Nanobody swaps against a PadR-family regulator

The target is a bacterial DNA-binding transcriptional regulator of the PadR family: MENKILRKLFLGFIHIHILYHADKEGIYGSWMLEELKGHGYDISAGTLYPILHQMEKDGLLYKKEIKVEGHIRKYYGATGQGVEVMKEARVKAYELFKEIK

The starting nanobody, numbered sequentially like the target: QVQLVESGGGLVQAGGSLRLSCAASGFTGKVWRMEWYRQAPGKEREGLGTIGGTGHGTRYADSVKGRFTISRDNAKNTVYLQMNSLKPEDTAVYYCNVLVRPNDETFGLYWGQGTQVTVSA

All structures and outcomes here are computed predictions, untested by experiment.

1. Does G53A, in the binder's CDR2, weaken or strengthen association with the target? It is predicted to strengthen it. Gly53 hydrogen-bonds through its backbone to the target's loop residue Glu25. Alanine keeps that bond and rests its methyl against Glu25, which probably outweighs the lost contact between binder Leu99 and target Ile66. This design becomes the incumbent, the best so far and the base for further swaps.

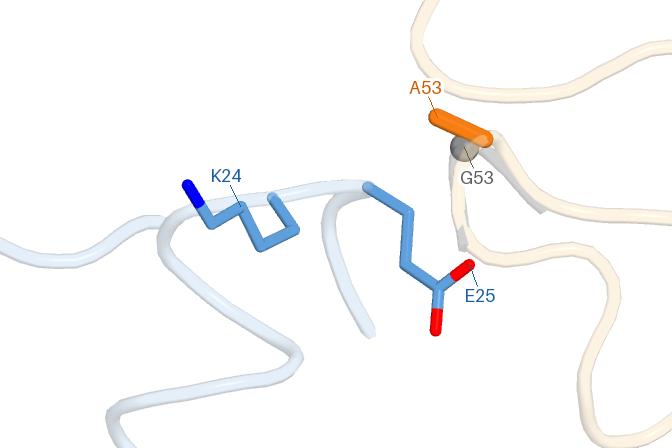
G53A beside target Lys24 and Glu25, with the old side chain gray, the new one orange and target residues blue. Each close-up shows one of several predicted models, with close polar atoms joined by dashes; the text counts only contacts that most of the models share.

2. What happens to binding when CDR2 carries T54N? Predicted binding deteriorates sharply. Thr54 lies against the target's Tyr20, Lys24 and Glu25, hydrogen-bonding to Glu25 through both backbone and side chain. Asparagine loses those bonds and only grazes Tyr20 and Glu25. Its polar amide seems a poor substitute for threonine's methyl-bearing branch.

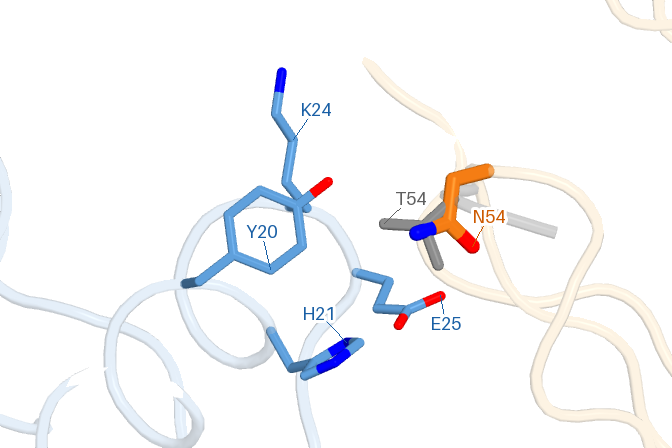
T54N with target Tyr20, His21, Lys24 and Glu25.

3. Does the G55A variant, also in CDR2, hold the target as well as the incumbent? No, it is predicted to hold less well. Gly55 skims target Glu25, while alanine makes no lasting contact. Binder Ala53 also loses its packing against Glu25, and binder Arg59 its bond to the target's Trp31 backbone, suggesting a disturbed loop.

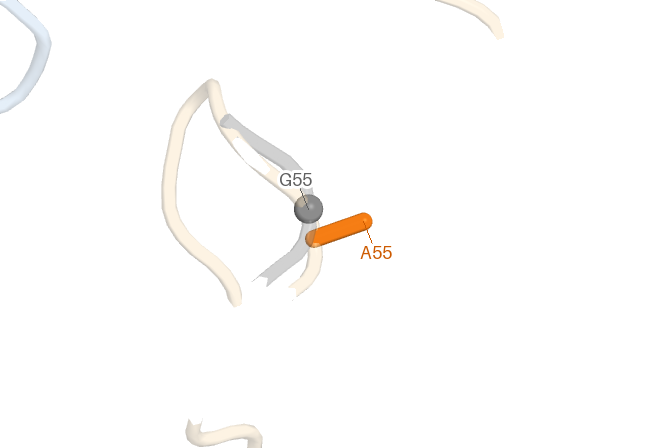
G55A, with no target residue close enough to draw.

4. What would you expect G55L to do to binding strength? Probably weaken it. Leucine also finds no stable partner, and the same Ala53 and Arg59 contacts disappear, although Arg59 gains a salt bridge to target Glu34. Since small and large replacements both cost, the loop may need glycine's backbone freedom.

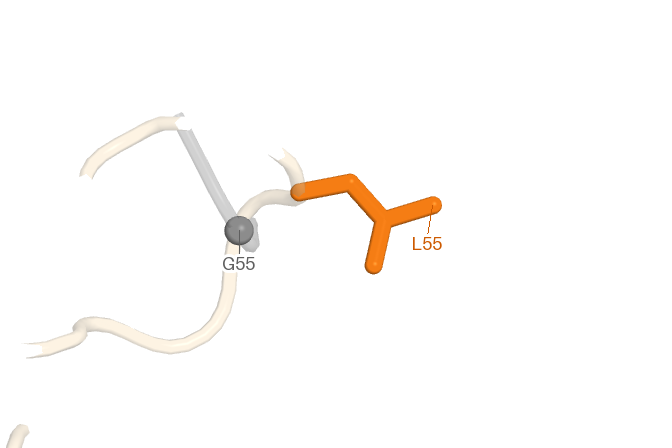
G55L, with no target residue within drawing range.

5. Does T54L damage binding? No, predicted binding improves. Leucine gives up threonine's side-chain hydrogen bond but keeps the backbone bond to target Glu25 and the packing against Tyr20, Lys24 and Glu25. Given asparagine's result, nonpolar contact with the tyrosine ring and the carbon stretches of the charged side chains seems to matter most. Nearby, binder Thr58 takes over hydrogen bonding to target Trp31 from Gly57 and Arg59, and Arg59 reaches target Tyr28 and Ser30. This becomes the incumbent.

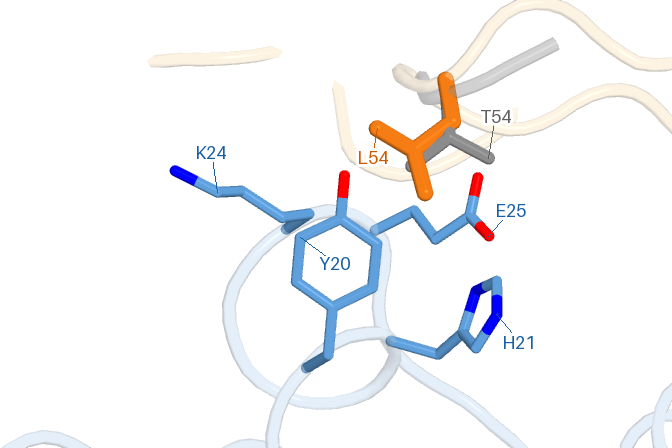
T54L with target Tyr20, His21, Lys24 and Glu25.

6. By your best estimate, does F107Y in CDR3 strengthen, weaken or preserve binding? It preserves it, by this estimate. Phe107 leans on Lys64 and Ile66 in a target strand. Tyrosine keeps only Ile66, while binder Arg33 picks up target Tyr75. The added hydroxyl finds no hydrogen-bond partner on the target, and the incumbent stays.

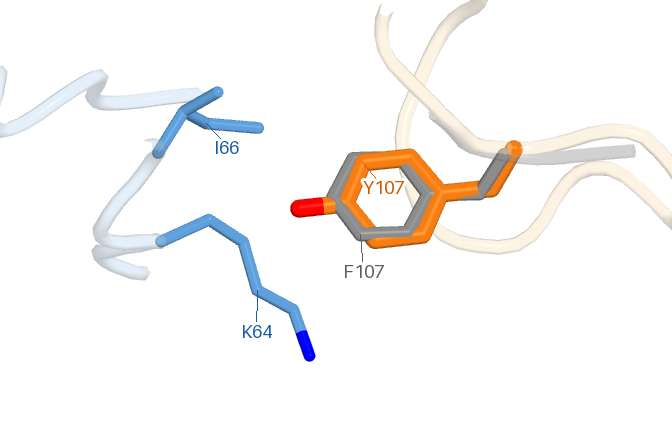
F107Y with target Lys64 and Ile66.

7. Does T50S in CDR2 weaken or strengthen the association? It weakens it in the prediction. Thr50 brushes the target's Tyr28 and Trp31, whereas serine, a methyl shorter, brushes only Tyr28. Binder Thr58 and Arg59 lose hydrogen bonds to target Trp31, Tyr28 and Ser30, though Gly57 regains its bond to Trp31. The methyl may help seat this stretch against the aromatic rings.

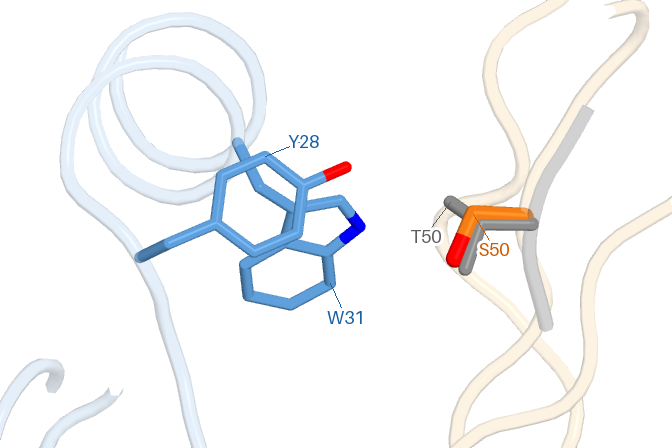
T50S with target Tyr28 and Trp31.

8. What happens to binding when CDR3 carries L109N? Binding probably deteriorates. Leu109 sits against the target's Ile66 and Val68, a hydrophobic patch on a strand. Asparagine is similar in size but polar, and makes only glancing contact with them and Lys67, so the likely cost is lost hydrophobic packing.

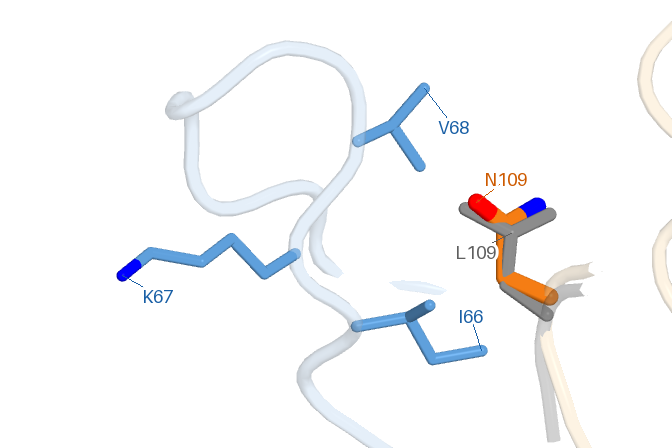
L109N with target Ile66, Lys67 and Val68.

9. Does the F107W variant hold the target as well as the incumbent? No, its modelled hold is weaker. Tryptophan keeps phenylalanine's contact with target Lys64 but loses Ile66. In the binder's framework, Arg45 loses its packing and salt bridge with target Glu69, while Gly47 gains a backbone bond there. The larger ring may shift how the binder sits.

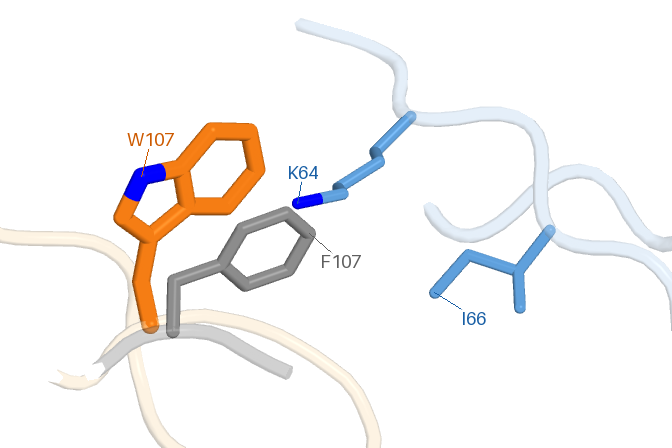
F107W with target Lys64 and Ile66.

10. What would you expect G52L, in CDR2, to do to binding? Probably weaken it greatly. Gly52 just reaches target Glu25, whereas leucine presses against both Glu25 and Trp31. However, binder Arg33 and Thr58 lose their hold on Trp31, and Arg59 its bond to target Tyr28. The new side chain appears to gain contact by crowding out other residues.

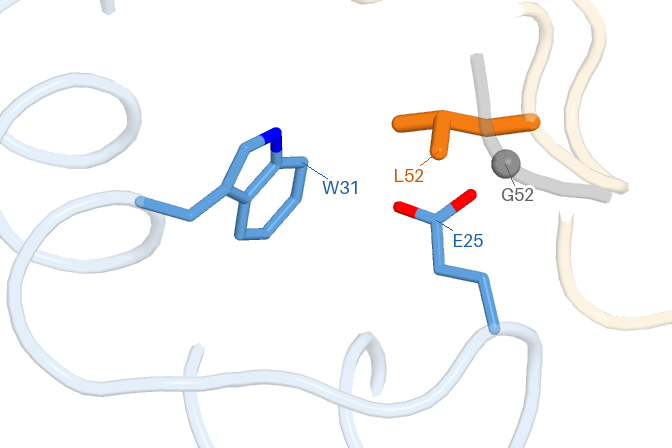
G52L with target Glu25 and Trp31.

11. Does P102L in CDR3 damage binding? No, predicted binding is about stable. Pro102 touches the target's Tyr62 and Lys64, while leucine has no persistent contact. Binder Arg45 lets go of target Glu69, but binder Lys30, Glu35 and Tyr37 gain contacts with target Lys24, Tyr28 and Val68, respectively. These changes may cancel out, and the incumbent stays.

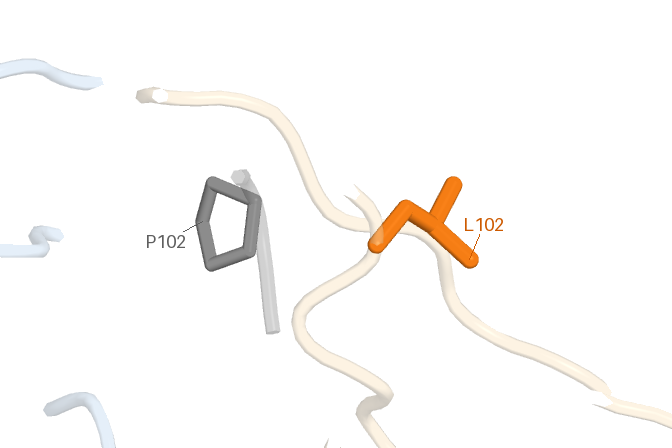
P102L, with the old binder laid onto the new pose and no target residue close enough to draw.

12. Would you estimate that A53K strengthens, weakens or preserves binding? It weakens it, by this estimate. Lysine retains alanine's backbone bond and packing with target Glu25, but forms no salt bridge despite the opposite charge. Binder Thr58 and Arg59 lose hydrogen bonds to target Trp31, Tyr28 and Ser30. A methyl seems enough here, and a long charged chain may unsettle CDR2.

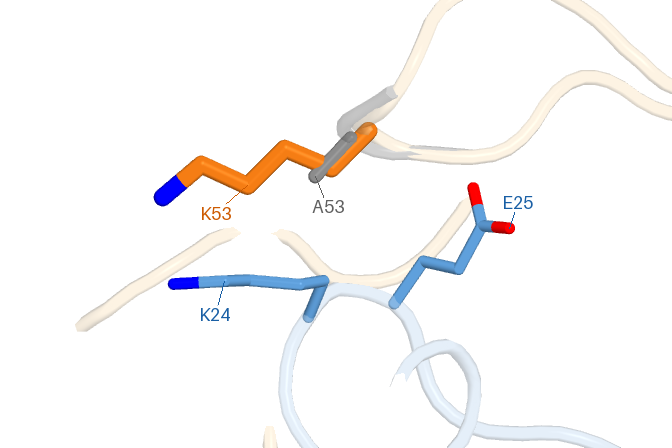
A53K with target Lys24 and Glu25.

13. Does L109W weaken or strengthen the association? It is predicted to weaken it severely. Tryptophan keeps leucine's contacts with target Ile66 and Val68 and adds Tyr75, while binder Arg59 loses target Tyr28 and Ser30. The contacts do not readily explain so large a drop, though the bulky ring may strain the fit.

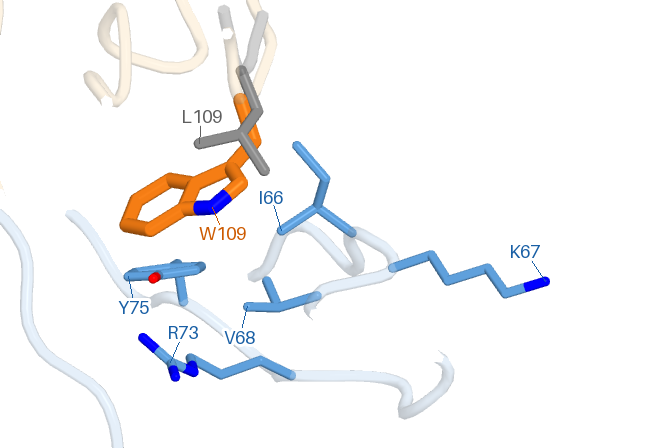
L109W with target Ile66, Lys67, Val68, Arg73 and Tyr75.

14. What happens to binding with P102A? It probably stays level. Like leucine, alanine gives up proline's contacts with target Tyr62 and Lys64. Elsewhere, binder Arg45 loses its salt bridge to target Glu69, while binder Arg59 gains one to the target's Glu35. Proline's contacts look dispensable, but replacing it brings no clear gain, so the incumbent remains.

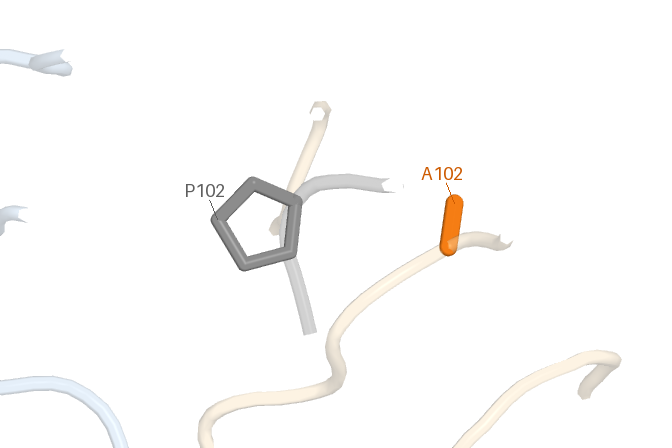
P102A, with the old binder overlaid on the new pose and no target residue in drawing range.

15. Does the G52N variant hold the target as well as the incumbent? No, it is predicted to hold far less well. Like glycine, asparagine only skims target Glu25. Yet binder Leu54 comes away from target Tyr20 and Lys24, and the salt bridge between binder Glu35 and target Arg73 breaks. A polar side chain seems as disruptive here as a nonpolar one.

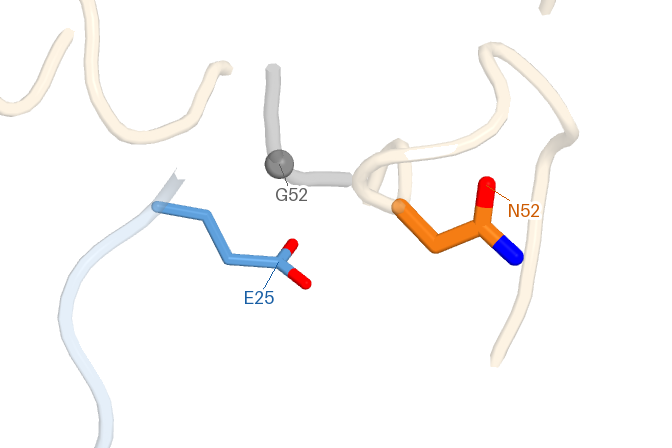
G52N with target Glu25.

16. What would you expect G52D to do to binding? Probably weaken it greatly. The modelled placement of this binder is too uncertain to say what replaces glycine's light contact with target Glu25. Aspartate could repel that glutamate, but uncharged leucine and asparagine also fare badly, so lack of room or a need for glycine's flexibility is the likelier shared cause.

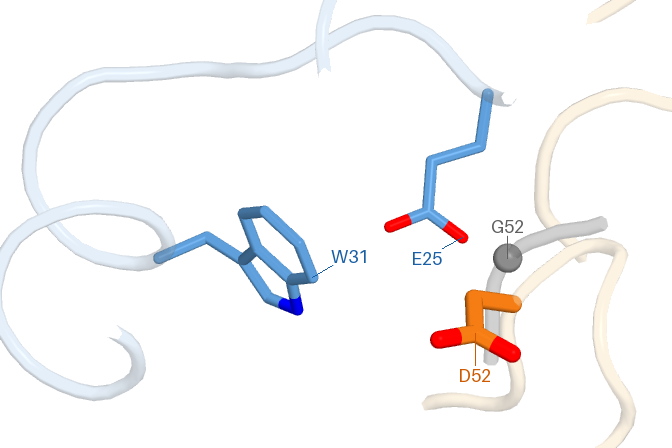
G52D with target Glu25 and Trp31.

17. Does F107I damage binding? No, binding is predicted to improve. Where phenylalanine touches target Lys64 and Ile66, isoleucine nestles among Tyr62, Lys63, Lys64, Tyr75 and Tyr76, and its backbone hydrogen-bonds to Lys64. This compact, branched residue apparently lets CDR3 settle against the target's strands as the aromatic rings cannot. Binder Lys30, Glu35 and Tyr37 gain contacts with target Lys24, Tyr28 and Val68, while binder Arg45 releases Glu69 and Thr58 releases Trp31. This becomes the incumbent.

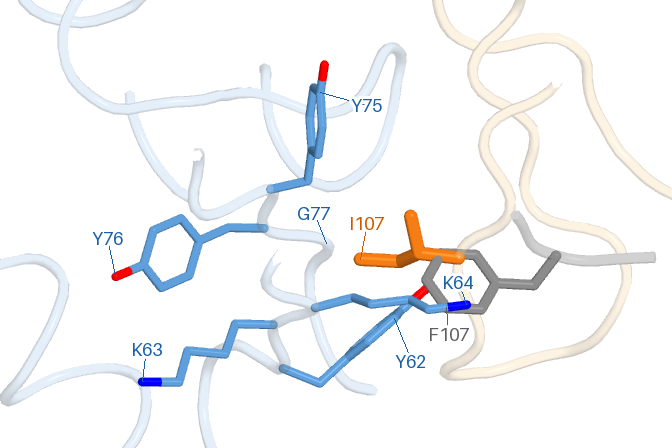
F107I with target Tyr62, Lys63, Lys64, Tyr75, Tyr76 and Gly77, the old binder laid onto the new pose.

The best design overall carries G53A/T54L/F107I and is predicted to bind far better than the starting nanobody, with a confidently modelled interface: QVQLVESGGGLVQAGGSLRLSCAASGFTGKVWRMEWYRQAPGKEREGLGTIGALGHGTRYADSVKGRFTISRDNAKNTVYLQMNSLKPEDTAVYYCNVLVRPNDETIGLYWGQGTQVTVSA

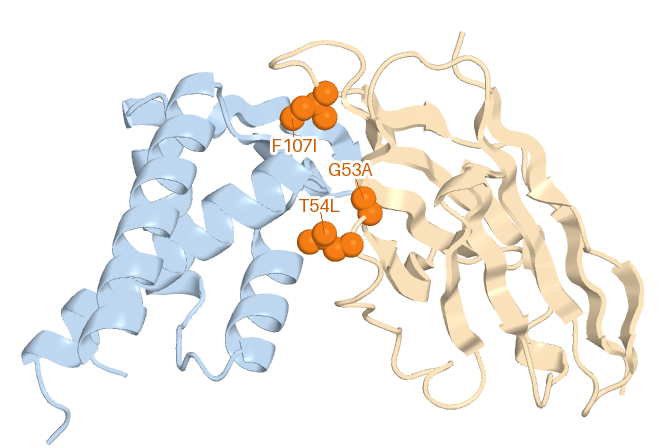
The final complex, with the target pale blue, the binder pale orange and the changed side chains as orange spheres.

What does this target want from a binder? Around its Tyr20, Lys24 and Glu25, the predictions favor a small alanine at binder position 53 and a nonpolar leucine at 54, both with backbone hydrogen bonds to Glu25. They also favor keeping glycine at 52 and 55 and threonine at 50.

Along the target's strands, they favor branched hydrophobic residues in CDR3: isoleucine at 107, against Tyr62, Lys64 and Tyr75, and leucine at 109, against Ile66 and Tyr75. Position 102 tolerates proline, leucine or alanine. The final model also uses binder Trp32 against target Glu25 and Gly26, binder Arg33 against Trp31, and a salt bridge from binder Glu35 to Arg73, though no round swaps these residues.

The predictions argue most strongly against side chains at binder position 52, asparagine at 54 and tryptophan at 109. They also disfavor lysine at 53, tryptophan at 107 and asparagine at 109. Added bulk or contact appears to help only when the rest of the interface can accommodate it.